# Designing a minibinder for a Naumovozyma homeobox domain-containing protein

Target sequence: MLLQDSFNETSQDILNSSLSLFKKSLLLKQVYENYLYYRSRSPISKENKLLLENIFQKKPWLNTKEREFVAKSCGMSALQVRVWFINKRMRTKIK

Starting binder: MDKILKEIEKALESPITKIQAIILILIILYLLLTSKEDYNTKEASRLISRIAKKAGVDVKLVKEIAKELLKNLKGKEIKIEGDDFKIEIKVKD

This is the structural model for those sequences.
């Protein structure tokens, strides 16, 4: 299978959501870009994963400022953080 | 060639499912709708045609998806051409 299993699962969840088709296509493009970036980069550290999961438990949706702050704290791009939260919400079935 | 389009073309060297094909087509259509008019349209068109043929996705479905994406986008036009595959949709200003 060419695409990573986590990408396949997230993209299918996006397709099955109640979002408009245009929003689906936007999110699919963003998730695919992050997949390509992540494929060429090192994985998220164990410390950063724990931090992201702790933040998510308290606040599953971030605004732009919060996303940038979290990205800076984790040494990630704001896009990586956005996609991480999208993926996590889909896995936990939060809309 | 756009980096995303080149990566999608590489993805077609392996088997893909119909669901994966639809996802890739949606990404390409989004790029067509949000990029400048004369940029990469021929390559994007060819890729959509190749993806649909490879996965057995009906041309009518691709047309319906493109129509739906264009509903709220004023002044945009999509033209998709392949061997037996032509879709041209224009959204009024």
């Amino acid at each position: 299978m060419l695409l990573q299993d986590s990408f396949n699962e997230t993209s299918q969840d996006i397709l099955n959501s109640s979002l408009s088709l245009f929003k689906k296509s936007l999110l699919l493009k963003q998730v695919y870009e992050n997949y390509l970036y992540y494929r060429s980069r090192s994985p998220i550290s164990k410390e950063n994963k724990l931090l992201l999961e702790n933040i998510f438990q308290k606040k599953p949706w971030l605004n732009t400022k919060e996303r940038e702050f979290v990205a800076k704290s984790c040494g990630m791009s704001a896009l990586q953080v956005r996609v991480w939260f999208i993926n996590k919400r889909m896995r936990t079935k939060i809309k | 060639m756009d980096k995303i389009l080149k990566e999608i073309e590489k993805a077609l060297e392996s088997p893909i499912t119909k669901i994966q094909a639809i996802i890739l087509i949606l990404i390409i259509l989004y790029l067509l709708l949000t990029s400048k008019e004369d940029y990469n349209t021929k390559e994007a068109s060819r890729l959509i045609s190749r993806i649909a043929k490879k996965a057995g996705v009906d041309v009518k479905l691709v047309k319906e998806i493109a129509k739906e994406l264009l509903k709220n986008l004023k002044g945009k036009e999509i033209k998709i051409e392949g061997d037996d595959f032509k879709i041209e949709i224009k959204v009024k200003d």

All structures and effects described here come from computation, and none was measured in an experiment.

## The binder's helix 2

Problem 1. The binder's Y30, on helix 2, lies against the target's F22, S25, L26 and K29. What does the swap Y30F do?

Solution. It is predicted to be harmless but no help, so Y30 stays. Phenylalanine touches the same residues, which suggests that the tyrosine hydroxyl adds little.

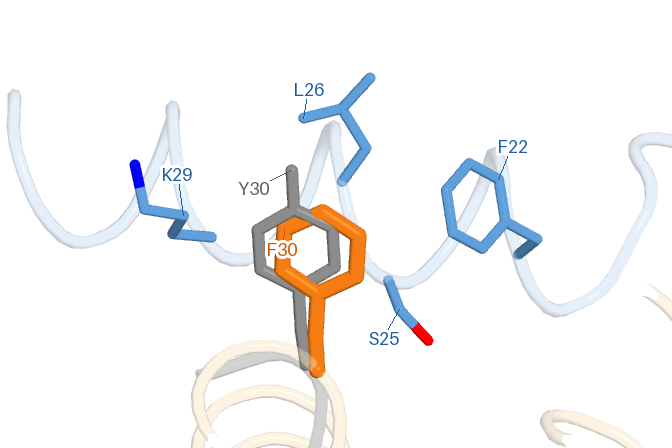
Y30F beside the target's F22, S25, L26 and K29, with the old side chain gray, the new one orange and target residues blue. These views use one predicted model apiece and draw its polar contacts as dashes; a bond that most other predictions lack is treated as absent in the text.

Problem 2. The binder's I27, one turn earlier, nestles among the target's L28, K29 and Y32. How does I27V fare?

Solution. The variant is less likely to bind, by the model, and is dropped. Valine keeps the same neighbors but is one carbon smaller, so it probably fills the space less fully.

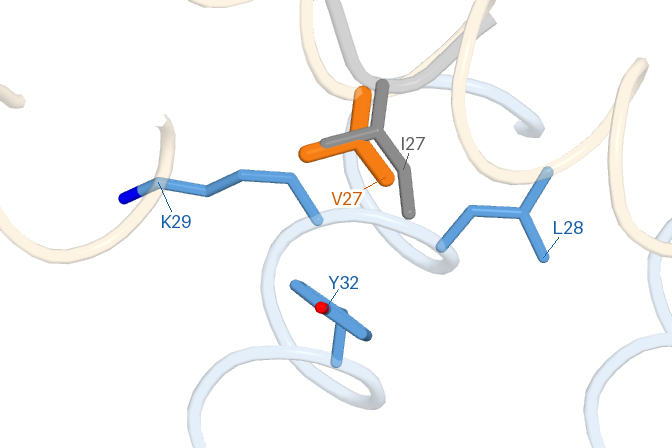
I27V with the target's L28, K29 and Y32.

Problem 3. The binder's Q20, also on helix 2, hydrogen-bonds to the target's N8. What happens when Q20K is combined with I27D?

Solution. A large loss is predicted, and both are discarded. The model cannot place this binder reliably. Burying aspartate's charge against the target's L28 and Y32 is a likely cost, though Q20K may contribute.

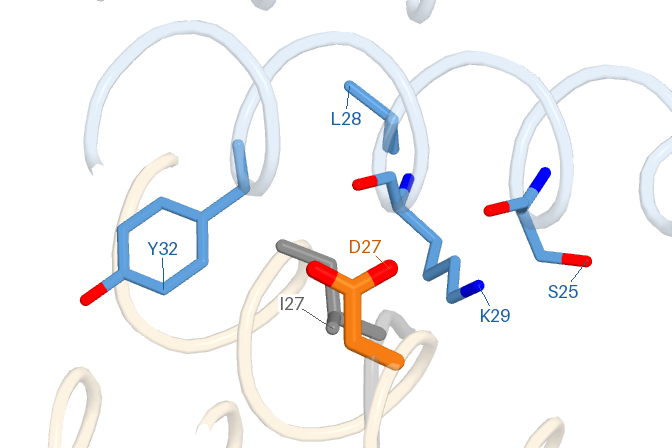
I27D overlaid on the earlier pose, near the target's L28, K29 and Y32.

Problem 4. Leucine has the same atoms as isoleucine, differently branched. What does I27L do beside the target's L28, K29 and Y32?

Solution. It is predicted to be very harmful and is not kept. Again no dependable binding mode emerges. Being hydrophobic is apparently not enough here, and the side chain's shape seems to matter too.

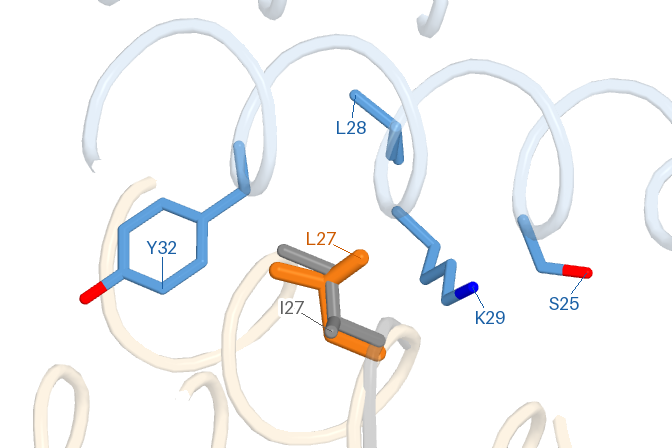
I27L overlaid on the earlier pose, near the target's L28, K29 and Y32.

## Helix 1 and other parts of the interface

Problem 5. The binder's K3, on helix 1, and N72, on helix 4, have no lasting contact with the target. What follows from K3E with N72E?

Solution. The pair brings a predicted gain and becomes the best design so far. E3 forms salt bridges with the target's R67 and R82 and rests against A78 and L79. E72 hydrogen-bonds to the target's S20 and touches F22. The binder's D2 and E37 also gain salt bridges, to the target's R82 and R67 respectively. An acid plausibly suits these arginines better than lysine does, but the trial cannot divide the credit.

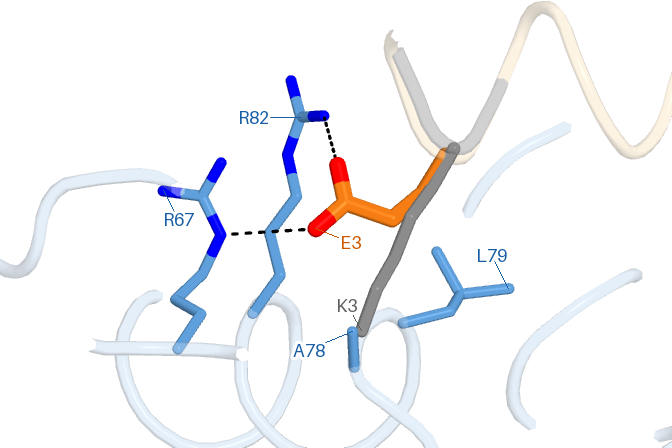
K3E, with the old binder overlaid on the new pose, near the target's R67, A78, L79 and R82.

Problem 6. The binder's L26, on helix 2, touches the target's L21 and L28, while its loop residue E37 pairs with the target's R67. What do L26F and E37L do?

Solution. By the model, binding becomes much less likely, and neither is kept. F26 additionally reaches the target's L15 and S25, but L37 loses contact, and the binder's D2 and E3 lose their bridges to the target's R82. A weakened charge network may outweigh the added packing, or the ring may fit poorly.

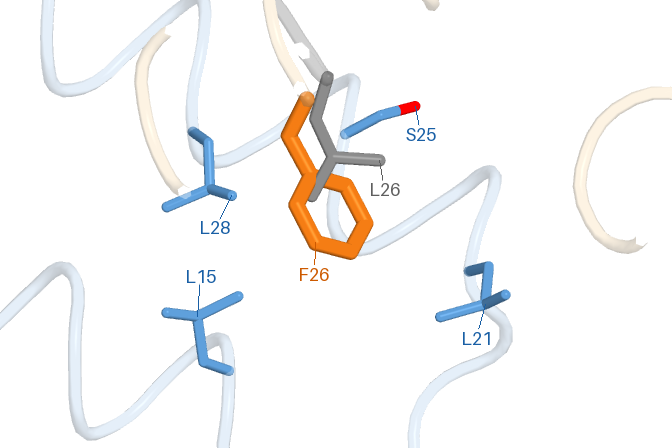
L26F with the target's L15, L21, S25 and L28.

Problem 7. On helix 1, the binder's E3 bridges to the target's R67 and R82, and its E7 meets the target's L36 and R39. What is the effect of E3G with E7D?

Solution. The pair is rejected, with a large predicted loss. D7 keeps its partners, but G3 has none, and the salt bridges from the binder's D2 and E37 vanish too. Glycine, which lacks a side chain and tends to loosen helices, is the likelier cause.

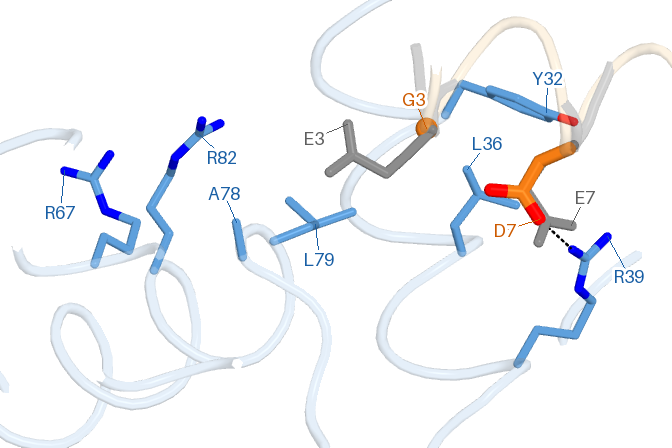
E3G and E7D with the target's L36, R39, R67 and R82.

Problem 8. The binder's I4, on helix 1, sits against the target's Y32 and E33. How does I4H fare?

Solution. This swap is predicted to be very harmful, so I4 stays. The complex no longer has a trustworthy arrangement. A flat, polar ring is probably a poor substitute for isoleucine against the target's tyrosine.

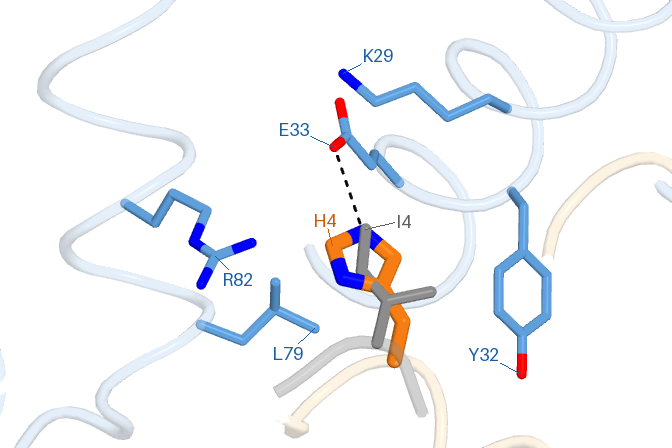
I4H near the target's Y32, E33, L79 and R82.

Problem 9. The binder's I27 contacts the target's L28, K29 and Y32, and its E72 contacts S20 and F22. What do I27Q and E72Q do together?

Solution. The variant is far less likely to bind, by the model, and is set aside. Its position on the target becomes uncertain. Given the earlier trials, losing isoleucine could be enough, leaving the effect of E72Q unknown.

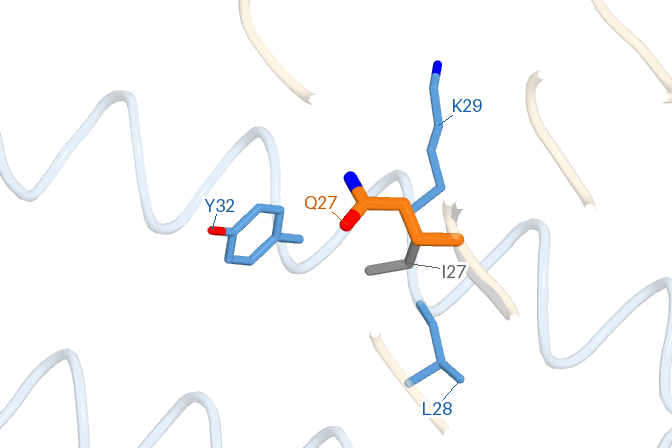
I27Q overlaid on the earlier pose, near the target's L28, K29 and Y32.

Problem 10. The binder's E7 meets the target's L36 and R39, and its L24, on helix 2, only grazes the target's Y32. What comes of E7D with L24Q?

Solution. The pair is predicted to be harmless, and the best design so far stands. D7 keeps its partners and adds a hydrogen bond to the target's Y32, while Q24 makes no lasting contact. The binder's D2 and E3 each lose a salt bridge. Since E7D is tolerated here, E3G looks more responsible for the loss in trial 7.

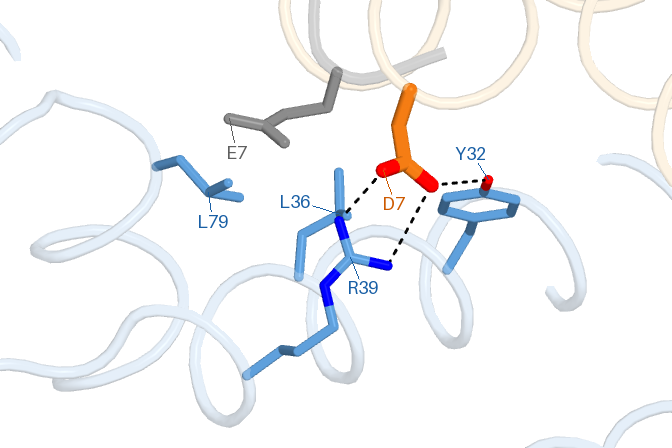
E7D with the target's Y32, L36, R39 and L79.

## Helix 2 and its neighboring helices

Problem 11. The binder's Y30 covers the target's F22, S25, L26 and K29, and its L69, on helix 4, touches the target's L21 and F22. What do Y30H and L69V do?

Solution. Together they are predicted to be helpful, and both enter the best design so far. Each keeps its neighbors, H30 adds a hydrogen bond to the target's S25, and the binder's L26 regains a contact with that serine. Smaller side chains may let the helices sit closer, though neither swap is tested alone.

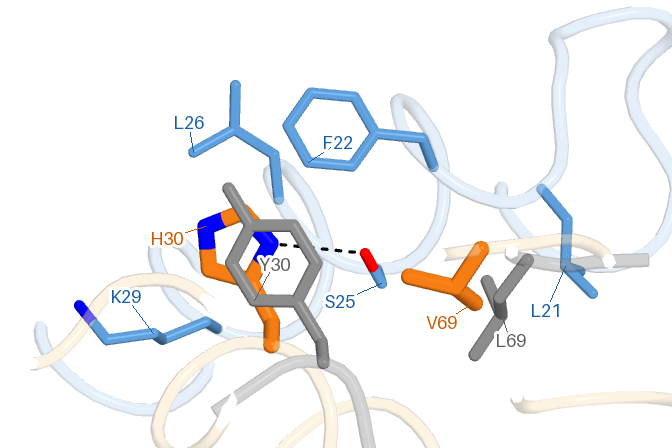
Y30H and L69V with the target's L21, F22, S25, L26 and K29.

Problem 12. The binder's H30 now touches the target's F22, S25, L26 and K29 and hydrogen-bonds to S25. What does H30A do?

Solution. The model makes this variant more likely to bind, and A30 is carried forward. Alanine gives up the target's F22 but keeps the other neighbors, and the backbone at binder positions 26 and 30 now hydrogen-bonds to the target's S25. Close approach of the helix seems to be worth more here than a ring.

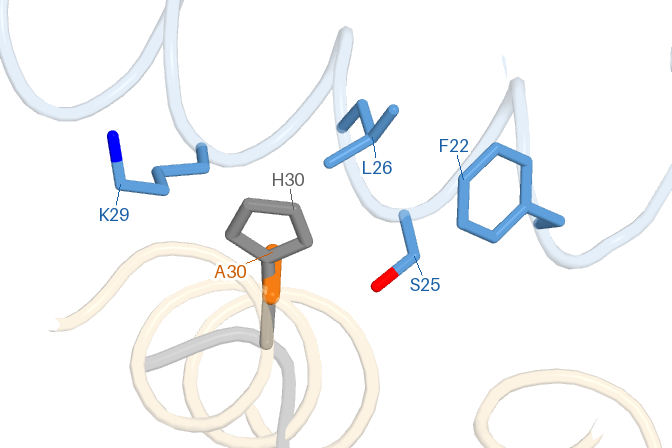
H30A with the target's F22, S25, L26 and K29.

Problem 13. On helix 2, the binder's I27 touches the target's L28, K29 and Y32, and its L31 touches K29. How do I27Y and L31Y fare?

Solution. The result is a predicted loss, and both are dropped. Y27 no longer reaches the target's L28, and Y31 only brushes K29 and R82. The backbone hydrogen bonds to the target's S25 disappear, although the binder's E37 gains salt bridges. The bulky rings may push helix 2 out of place.

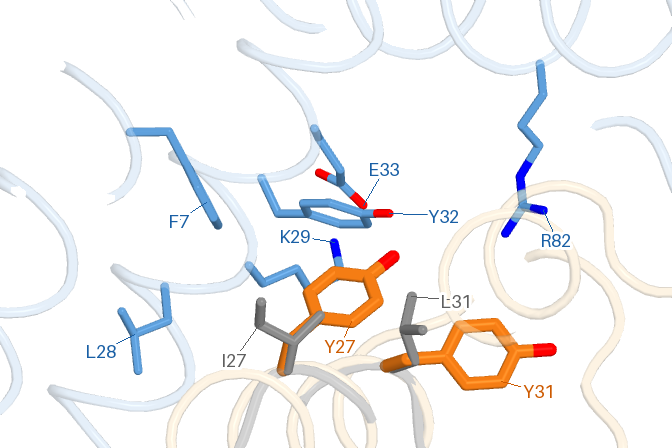
I27Y and L31Y near the target's L28, K29, Y32 and R82.

Problem 14. The binder's E3 pairs with the target's R67 and R82, while I27 sits among the target's L28, K29 and Y32. What follows from E3D with I27K?

Solution. These swaps are predicted to be very harmful and are discarded. The model finds no convincing placement. Lysine would bring a positive charge into a largely nonpolar site beside the target's K29, and the shorter D3 might reach the arginines less well.

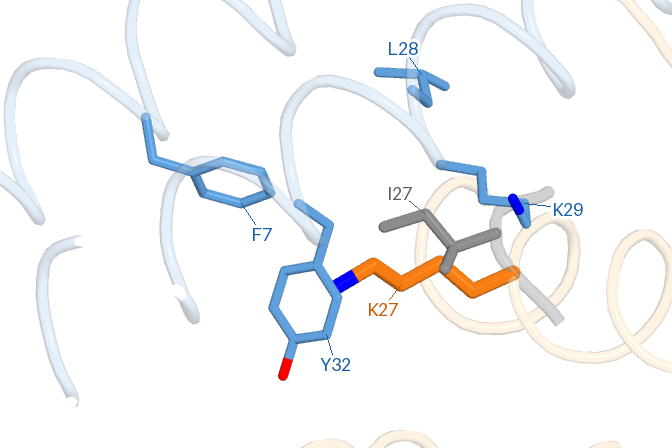
I27K overlaid on the earlier pose, near the target's F7, L28, K29 and Y32.

## Helix 2 and the loop that follows it

Problem 15. The binder's loop residue K36 leans on the target's W61. What does K36P do?

Solution. No real change is predicted, so K36 stays. Proline makes no lasting contact. The target's R82 loses its bridge to the binder's E3 but gains bonds to the binder's D38 and Y39, which may compensate.

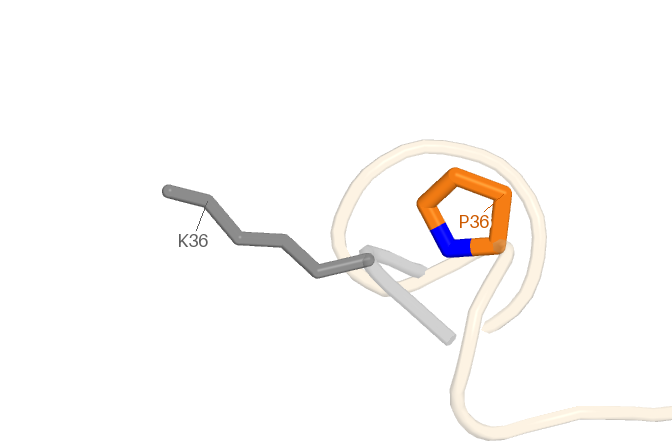
K36P, with the old binder overlaid on the new pose and no target residue close enough to be drawn.

Problem 16. The binder's E37 touches the target's N63, hydrogen-bonds to the backbone of T64 and bridges to R67. The binder's Y39, in the same loop, has no regular partner. What do E37Q and Y39E do?

Solution. Binding is less likely, by the model, and neither is kept. Q37 only skims the target's N63 and T64, E39 finds no partner, and the binder's K36 leaves the target's W61. Removing the charge at position 37 probably loosens the loop, though Y39E may share the blame.

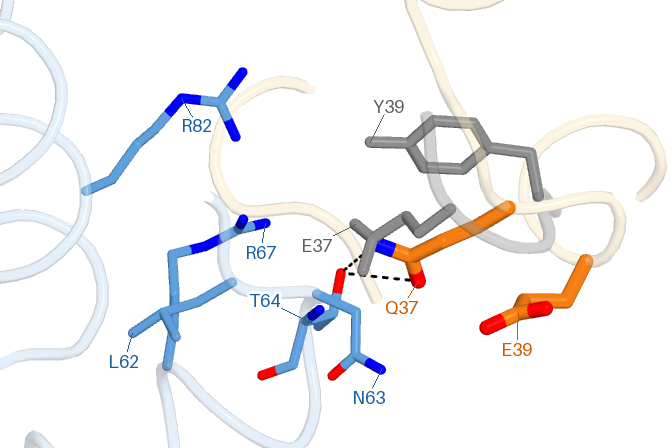
E37Q and Y39E near the target's N63, T64, R67 and R82.

Problem 17. On helix 2, the binder's I23 contacts the target's S11, Q12, L15 and L28, and its L33 contacts the target's F22. How do I23L and L33M fare?

Solution. They are predicted to be harmless, without a gain, and are not adopted. L23 loses the target's Q12, while M33 keeps F22 and adds the target's L26. These sites seem to accept similar hydrophobic side chains.

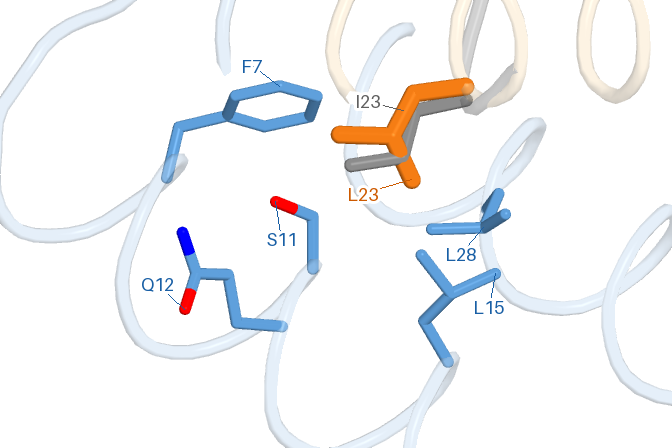
I23L with the target's S11, Q12, L15 and L28.

Problem 18. The binder's L26 touches the target's L21, S25 and L28, and its E37 meets the target's N63, T64 and R67. What do L26V and E37L do?

Solution. A large predicted loss rules out the pair. V26 loses the target's L21 and the backbone bond to S25, L37 loses contact, and the binder's E3 loses both salt bridges. Trial 6 shares E37L and a similar outcome, which casts suspicion on that swap, but both trials also alter position 26.

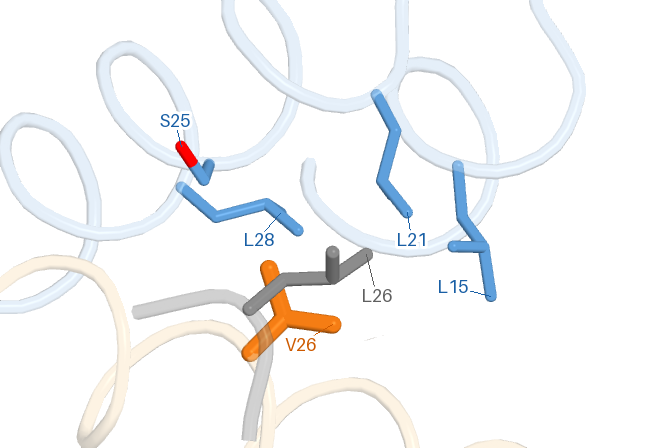
L26V with the target's L15, L21, S25 and L28.

## What this target wants

The best design overall comes from trial 12. It carries K3E, Y30A, L69V and N72E, and is predicted to be far more likely to bind than the starting design.

Final binder: MDEILKEIEKALESPITKIQAIILILIILALLLTSKEDYNTKEASRLISRIAKKAGVDVKLVKEIAKEVLKELKGKEIKIEGDDFKIEIKVKD

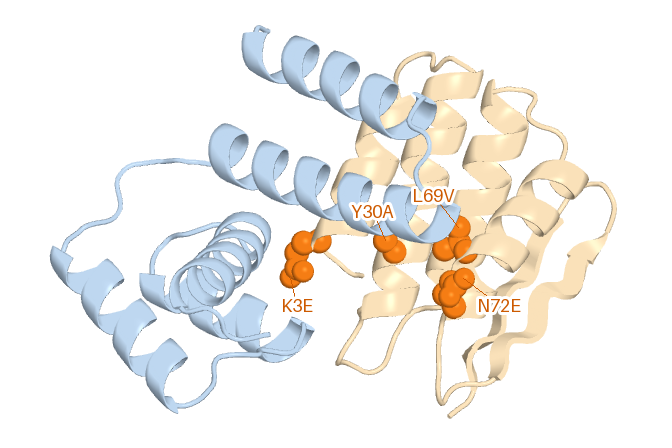
The whole final complex, with the target pale blue, the binder pale orange and the side chains that differ from the start as orange spheres.

The predictions favor a closely fitted hydrophobic core. The binder's I27 belongs against the target's L28, K29 and Y32, where even valine and leucine bring predicted losses. The binder's I4 is favored over histidine beside the target's Y32, and leucine is the safest choice at binder position 26. Position 30 does best with alanine, apparently letting the backbone approach the target's S25. Binder positions 23 and 33 seem more forgiving, and V69 and E72 cover the target's L21 and F22.

Around that core, the predictions favor acids facing the target's arginines: the binder's D2, E3 and E37 toward R67 and R82, and glutamate or aspartate at position 7 toward R39. They argue against reshaping position 27 or making it polar or charged and, on evidence from paired swaps, against removing the acids at positions 3 and 37.